Mutations in a minibinder designed against a bacterial MSMEG_0570 family protein

The starting design was an 80-residue helical minibinder that met its target, a bacterial MSMEG_0570 family protein, mainly through its fifth helix. Everything said here about structures and binding was computed, not measured.

Target sequence: MPEMCFQIRWPDGQEENCYSPSLVIGDFLTPGQQYPVRDFVARCEQALTEASSRVQQKYGYFCSSAMDQLGRIQERAGHFETDPDGSVAVEAFKPGRR

Starting design: SFRRLLRRVERKADRQVRRMSGGFGLNALKRRLSSAELKAAIRRALRQLRNDPDVRRFMREVDGDEILAADLIRNPVMAQ

Predicted structure:
């Protein structure tokens, strides 16, 4: 199963379906858990960078969508920087359209 | 080889987006569309080509990941 979507809920209750081109996100996040926003961003940076690296190793091309997803996460997380109690809930992993 | 398959699929996608956009190929669309809009156009073109043998093989190579497929077609530079 090559790609994974991870469904999250931000501290303000808004949900987002996030893309990863690799199952490696499961090594960094666990469905049913919550993470402080900064910890969530750090985990996503590691996971999506590794996912992009795996795509480059396998196909020889850079995966811009993994890094675009990371950028969107980083941008949205900035809205909660002054909320020390804010957490992101990881609600589910969904396979891609298999 | 995957590299040759990708080039064939890229050429077919280019022809298909020209049909869908009134004559603009991938390079012209890069100048006119955001990255996200261009990738969406490529995904639509691949869906129109879903029965093409090269496109079918290409989609198997990327395990059905349409987002990755569009990334690979849009990306002008191979790492190696």
């Amino acid at each position: 199963m090559p790609e994974m979507c991870f469904q999250i809920r931000w501290p303000d209750g808004q949900e987002e379906n996030c893309y990863s081109p690799s199952l490696v996100i499961g090594d960094f996040l666990t469905p049913g858990q919550q993470y402080p926003v900064r910890d969530f961003v750090a985990r996503c940076e590691q996971a999506l960078t590794e996912a992009s690296s795996r795509v480059q190793q396998k196909y020889g091309y850079f995966c811009s969508s993994a890094m675009d997803q990371l950028g969107r996460i980083q941008e949205r997380a900035g809205h909660f920087e002054t909320d020390p109690d804010g957490s992101v809930a990881v609600e589910a992993f969904k396979p891609g359209r298999r | 080889s995957f590299r040759r398959l990708l080039r064939r699929v890229e050429r077919k996608a280019d022809r298909q987006v020209r049909r869908m956009s009134g004559g603009f190929g991938l390079n012209a669309l890069k100048r006119r569309l955001s990255s996200a809009e261009l990738k969406a156009a490529i995904r639509r073109a691949l869906r129109q080509l879903r029965n093409d043998p090269d496109v079918r093989r290409f989609m198997r190579e990327v395990d059905g990941d349409e987002i990755l497929a569009a990334d690979l077609i849009r990306n002008p530079v191979m790492a190696q």

The binder's Phe2, Leu6, Val62, Leu68 and Leu72 gathered around the target's Tyr59 and Tyr61, while its Asp65 and Ile67 lay against the target's Tyr19. The binder's Lys39 and Asp71 hydrogen-bonded to the target's Ser64 and Ser65, and salt bridges joined binder Lys39 to target Asp68 and binder Glu66 to target Arg97. In each trial, a script mutated the incumbent, the best binder so far, and the variant was compared with it.

Trial 1 changed asparagine 75 to glutamine in helix 5, and the modelled interaction became stronger. The asparagine had hydrogen-bonded to the backbone of the target's Phe62, whereas the longer glutamine only grazed Tyr61, Phe62 and Ser64. These contacts did not explain the gain. The variant became the incumbent.

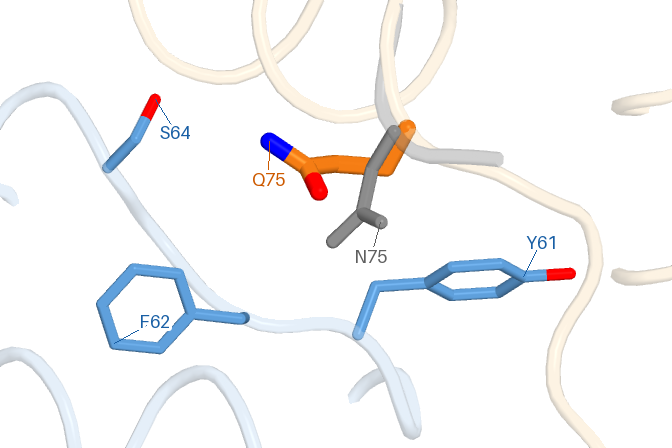
Asparagine 75 to glutamine near target Tyr61, Phe62 and Ser64, with the old side chain gray, the new one orange and target residues blue. Throughout, dashed lines are the polar contacts of just the one model drawn; a bond that most other predictions lack is treated as absent in the text.

Trial 2, proline 76 to valine in the same helix, came out far ahead in the prediction and was kept. Proline had scarcely reached the target's Tyr61, but valine rested against it. The binder's Asp71 also shifted its close contacts from target Ser65 to Cys63 and Ser64. Valine probably offered the aromatic ring a better nonpolar surface, and restoring a backbone NH may have steadied the helix.

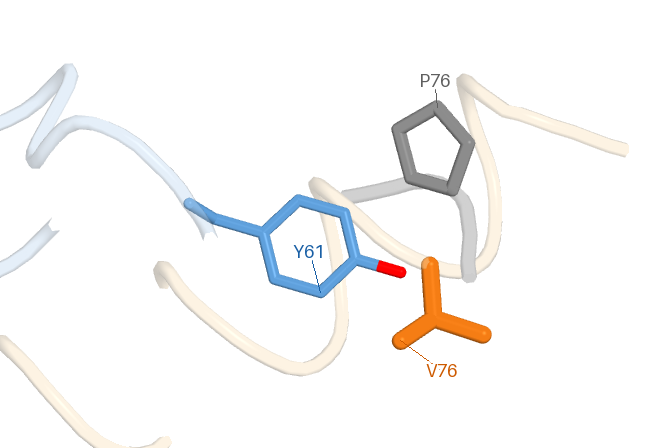
Proline 76 to valine, with target Tyr61.

Trial 3 combined lysine 39 to methionine in helix 3 with aspartate 71 to tryptophan in helix 5. The pair was predicted to be severely damaging, and no reliable placement on the target emerged. Both original residues had hydrogen-bonded to the target's Ser64 and Ser65, and the lysine had paired with Asp68. Two hydrophobic replacements presumably dismantled this polar network, although their separate effects could not be distinguished.

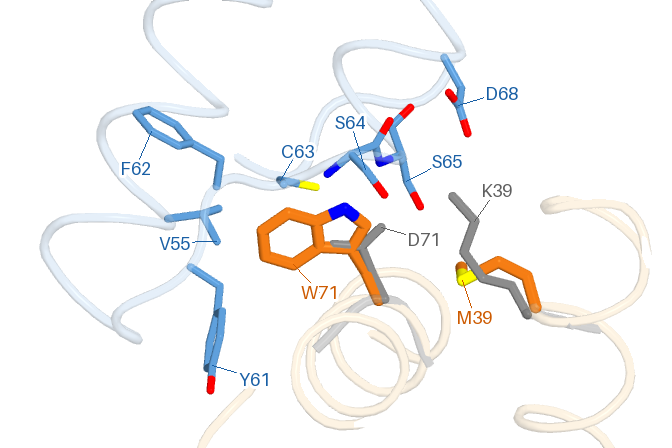
Lysine 39 to methionine and aspartate 71 to tryptophan, overlaid on the earlier design's pose, with target Cys63, Ser64, Ser65 and Asp68.

Trial 4 changed aspartate 71 to leucine alone. This variant fell far behind in the prediction, and its position on the target was uncertain. The aspartate had accepted hydrogen bonds from both the backbone and side chains of the target's Ser64 and Ser65. Leucine has a similar branched shape but cannot make these bonds, which suggested that the carboxylate itself mattered.

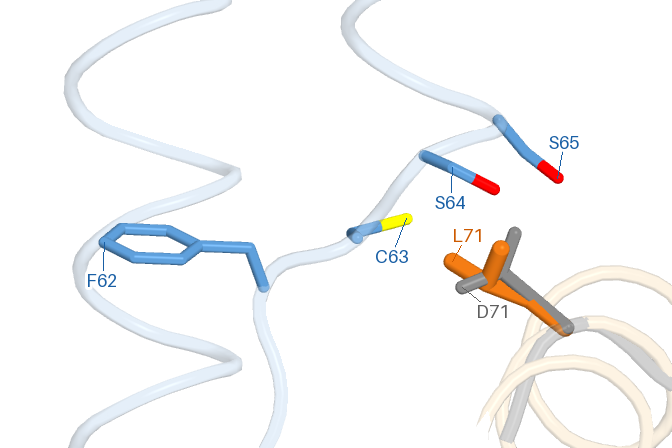
Aspartate 71 to leucine, overlaid on the earlier design's pose, with target Phe62, Cys63, Ser64 and Ser65.

In trial 5, valine 62 to threonine in helix 4 was predicted to be tolerated, with essentially no change. Both side chains leaned on the target's Tyr59. Threonine keeps the shape of valine while exchanging a methyl for a hydroxyl, so this contact apparently accepted some polarity. The incumbent retained valine.

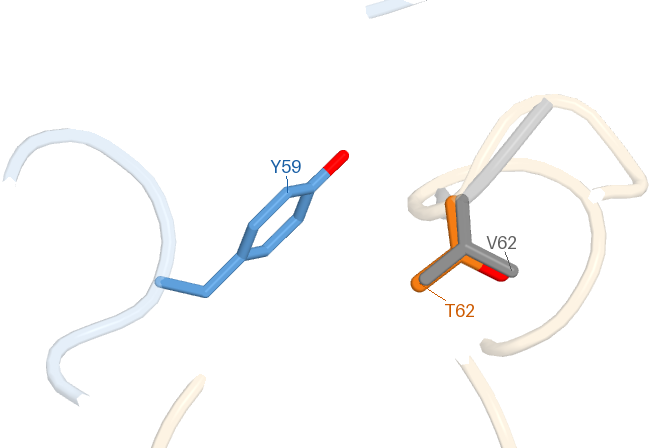
Valine 62 to threonine, with target Tyr59.

With isoleucine 67 to methionine in helix 5, trial 6 made the modelled interaction much weaker. Methionine kept the contact with the target's Tyr19 and extended to Ser65. New hydrogen bonds linked binder Leu68, through a backbone contact, to Tyr19 and binder Arg74 to Ser64. However, the binder's Lys39 lost its bond to Ser64, and Asp71 lost its bond to the Ser65 backbone. The longer side chain may have disturbed the polar network, and it was not kept.

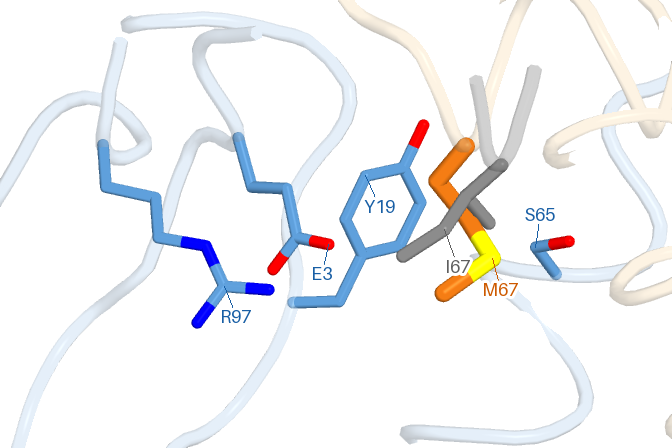
Isoleucine 67 to methionine, with target Glu3, Tyr19, Ser65 and Arg97.

Trial 7 changed arginine 74 to tryptophan in helix 5 and was superior by the score, giving a new incumbent. Arginine had made only marginal contact with the target's Ser64, whereas tryptophan lay against it. The broad, rigid ring plausibly covered this surface well enough to outweigh the loss of a hydrogen bond between the binder's Asp71 and Ser64.

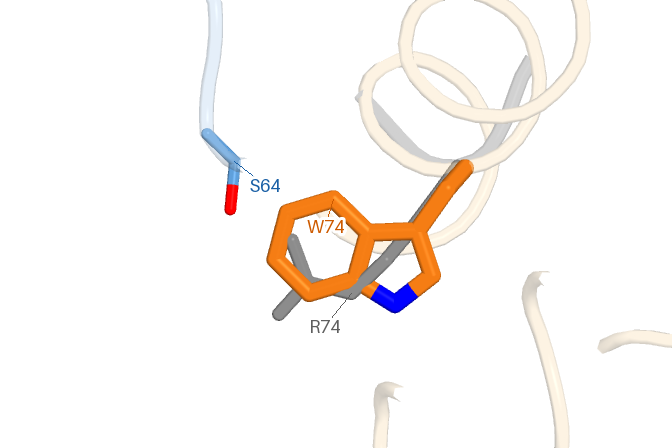
Arginine 74 to tryptophan, with target Ser64.

Trial 8 paired glycine 64 to phenylalanine, in the loop before helix 5, with glutamine 75 to valine. The prediction put the variant far behind and gave no dependable binding arrangement. The glycine had only brushed the target's Glu3, while the glutamine had by then settled against Tyr61 and bonded to the Phe62 backbone. Either reduced loop flexibility or the loss of that bond could have contributed.

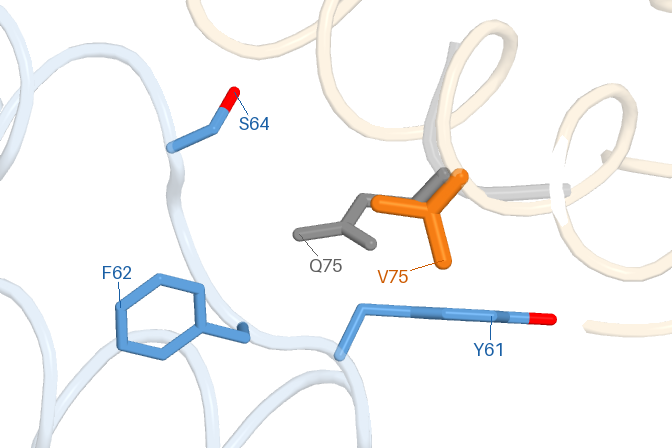
Glutamine 75 to valine, with target Tyr61, Phe62 and Ser64.

Trial 9, leucine 6 to alanine in helix 1, was inferior by the score. Leucine had touched the target's Tyr61, but alanine made no lasting contact, probably because it was too short. Farther away, the binder's Asp63 lost the contacts it had developed with target Met1, and an unfavorable approach of binder Asp65 to target Glu3 disappeared. Leucine stayed.

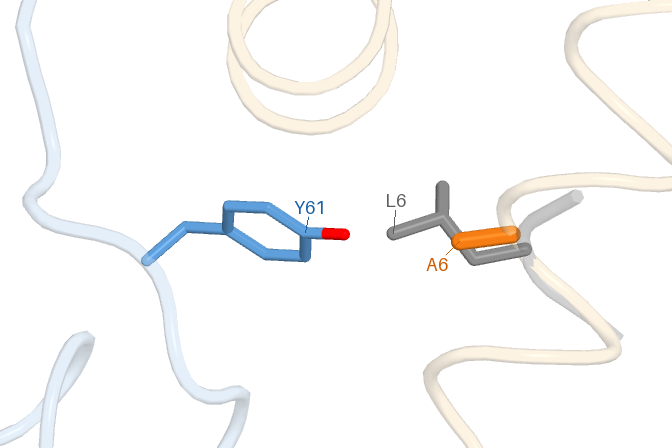
Leucine 6 to alanine, with target Tyr61.

In trial 10, arginine 3 to tryptophan in helix 1 accompanied leucine 68 to isoleucine in helix 5. Together they were predicted to be highly damaging, leaving the complex poorly defined. The arginine had no consistent target contact, whereas the leucine had nestled against the target's Val55 and Tyr59. Moving its branch point toward the backbone might have spoiled that fit, but an effect of the bulky tryptophan could not be excluded.

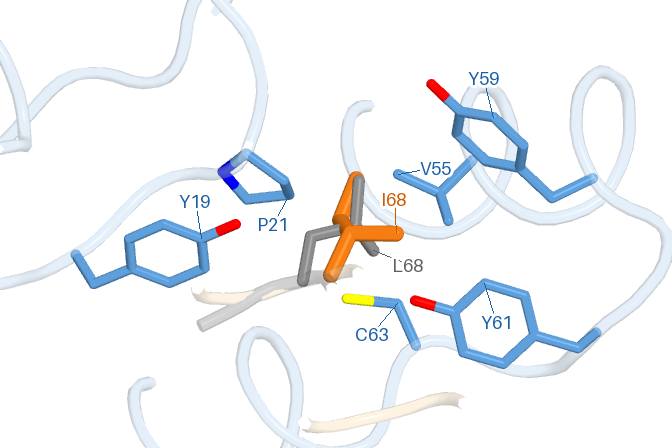
Leucine 68 to isoleucine, with target Tyr19, Val55, Tyr59 and Tyr61.

Trial 11 changed leucine 6 to tryptophan, and the modelled interaction weakened sharply. Tryptophan reached the target's Tyr59 as well as Tyr61, but the binder's Val76 lost its contact with Tyr61. The large ring may have disrupted the packing around that tyrosine, and the variant was set aside.

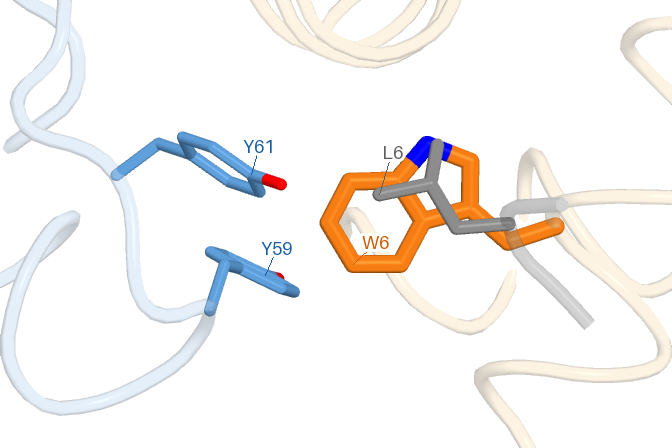
Leucine 6 to tryptophan, with target Tyr59 and Tyr61.

Glutamine 75 to glutamate, in trial 12, came out far behind in the prediction. Glutamate remained against the target's Tyr61 but lost the hydrogen bond to the Phe62 backbone. The binder's Asp71 also lost its close contacts with Cys63 and Ser64 and its bond to the Ser64 backbone. A negative charge one helical turn from Asp71 may have repelled it and unsettled its interactions.

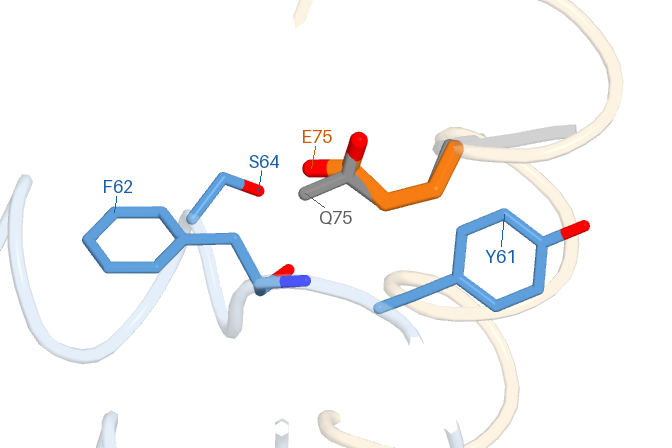
Glutamine 75 to glutamate, with target Tyr61, Phe62 and Ser64.

Trial 13, leucine 6 to phenylalanine, was far inferior by the score. Phenylalanine touched the target's Tyr61 just as leucine had, so the contacts offered no explanation. Alongside the alanine and tryptophan results, this suggested a space suited to a medium-sized aliphatic side chain.

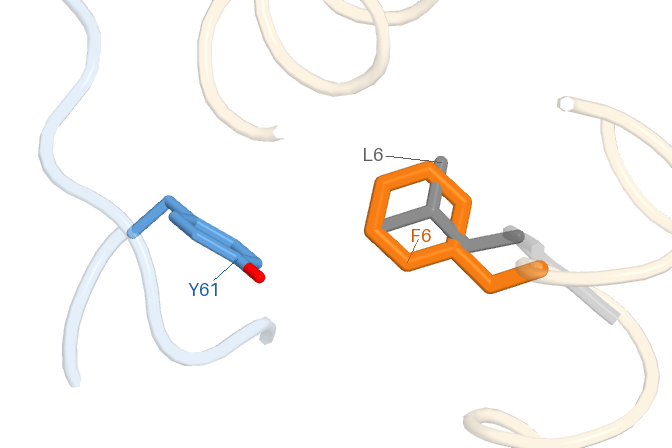
Leucine 6 to phenylalanine, with target Tyr61.

Trial 14 introduced glutamate 66 to glutamine and leucine 72 to serine, both in helix 5. The modelled interaction became far weaker, and the binder could not be placed with confidence. The glutamate had formed a salt bridge with the target's Arg97, and the leucine had spanned Tyr59 and Tyr61. The variant removed both a charge and a central hydrophobic side chain, so neither mutation could be blamed alone.

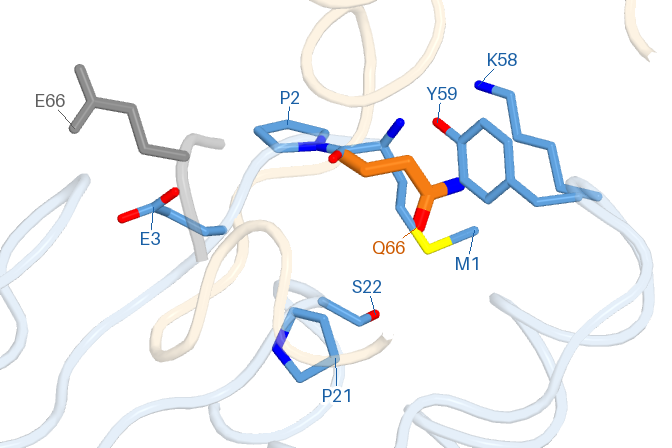
Glutamate 66 to glutamine, overlaid on the earlier design's pose, with target Met1, Pro2, Glu3 and Pro21.

In trial 15, phenylalanine 2 to arginine in helix 1 and valine 62 to isoleucine were jointly predicted to be damaging. Both new residues kept contact with the target's Tyr59, and the arginine also reached Lys58. The binder's Arg3, Leu6 and Phe58 gained contact with Tyr59, but Leu68 lost it. Hydrogen bonds from binder Glu61 to Tyr59 and from binder Lys39 to Ser65 also disappeared. The rearranged cluster apparently fitted less well, though neither mutation was tested alone.

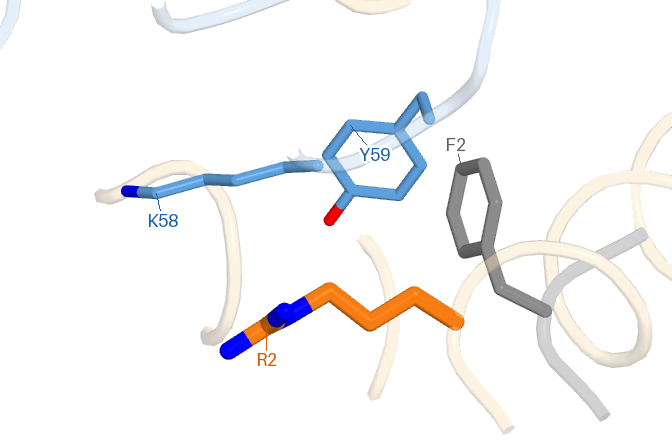
Phenylalanine 2 to arginine, with target Lys58 and Tyr59.

Trial 16 changed isoleucine 67 to arginine and fell far behind in the prediction. Arginine kept the contact with the target's Tyr19 and formed a salt bridge with Glu3, but it also approached the target's positively charged Arg72. The binder's Asp63 lost its hold on Met1. Repulsion may have contributed, although the methionine result suggested that long side chains suited this position poorly even without a charge.

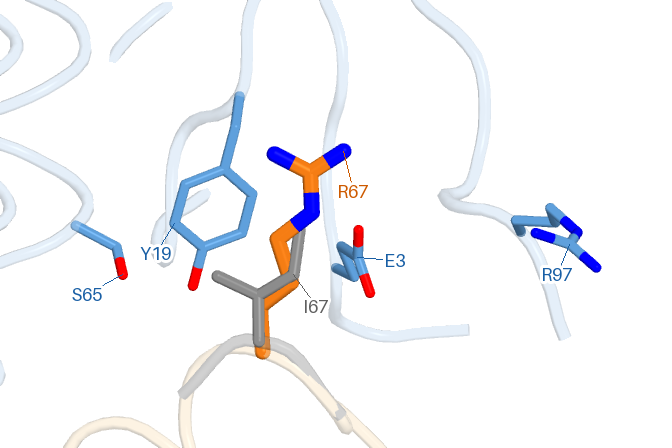
Isoleucine 67 to arginine, with target Glu3, Tyr19, Ser65 and Arg97.

Trial 17 combined glutamate 66 to aspartate with glutamine 75 to asparagine, and the pair was predicted to be advantageous. The shorter acid gave up the salt bridge with the target's Arg97 and lay near the like-charged Glu3. The restored asparagine touched Tyr61 without the glutamine's bond to Phe62. Meanwhile, the binder's Asp71 regained its hydrogen bond to Ser64, which may have compensated for these losses. The gain could not be assigned to either mutation, and both were carried forward.

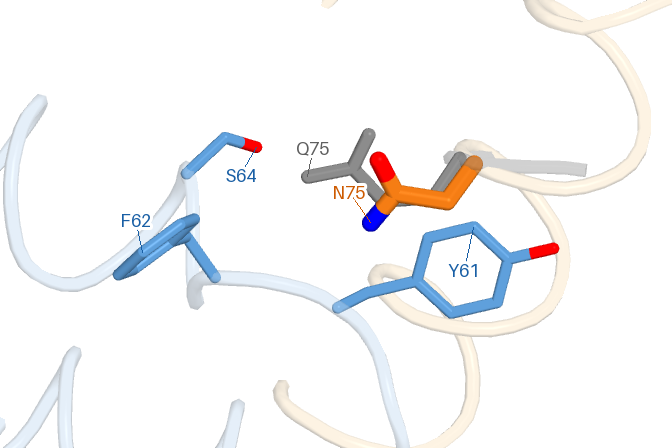
Glutamine 75 to asparagine, with target Tyr61, Phe62 and Ser64.

Trial 18, leucine 72 to isoleucine, made the modelled interaction much weaker. Isoleucine still touched the target's Tyr59 and Tyr61, and the binder's Asp71 added a contact with Ser65, so the contacts did not account for the decline. Branching close to the backbone may have strained the helix or altered the fit against the rings. Leucine was retained.

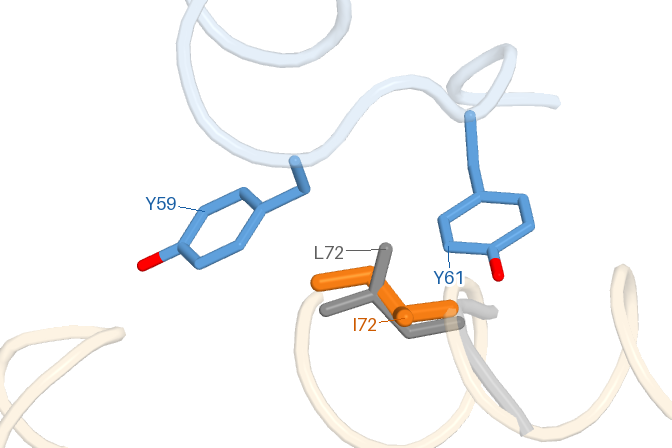
Leucine 72 to isoleucine, with target Tyr59 and Tyr61.

The best design overall was the variant from trial 17, which came out far ahead of the start in the prediction and had a confidently modelled interface. Its net mutations were glutamate 66 to aspartate, arginine 74 to tryptophan and proline 76 to valine, since position 75 had returned to asparagine.

Final design: SFRRLLRRVERKADRQVRRMSGGFGLNALKRRLSSAELKAAIRRALRQLRNDPDVRRFMREVDGDDILAADLIWNVVMAQ

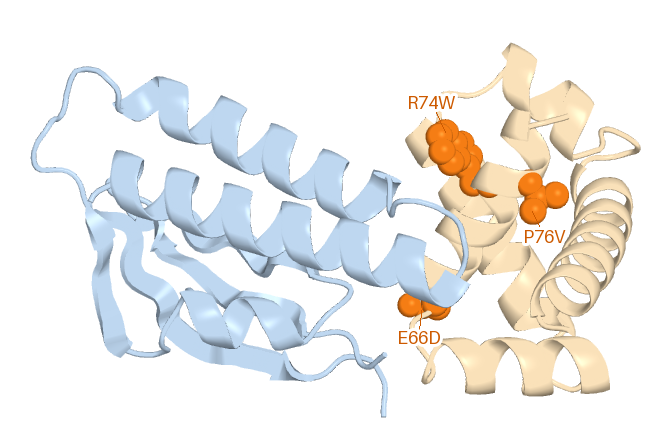
The final complex, with the target pale blue, the binder pale orange and side chains differing from the start as orange spheres.

For this target, the predictions favored a closely fitted hydrophobic surface around its Tyr59 and Tyr61. On the binder, that meant leucine at 6 and 72 and valine at 76, supported by Phe2, Leu68 and valine or threonine at 62. They also favored the compact Ile67 against the target's Tyr19 and tryptophan at 74 over its Ser64. The target's Ser64 and Ser65 appeared to need polar partners, above all the binder's Asp71. Binder Lys39 accompanied it, though that residue was never tested alone. A neutral amide suited position 75, while the Arg97 salt bridge from position 66 appeared dispensable.

The predictions argued against hydrophobic replacements for Asp71, a negative charge at 75, long side chains at 67, isoleucine at 72, and either alanine or aromatic rings at 6. Extra contacts were not enough to strengthen the modelled interaction, and several variants that added them fell behind while losing existing contacts with the target's tyrosines or serines.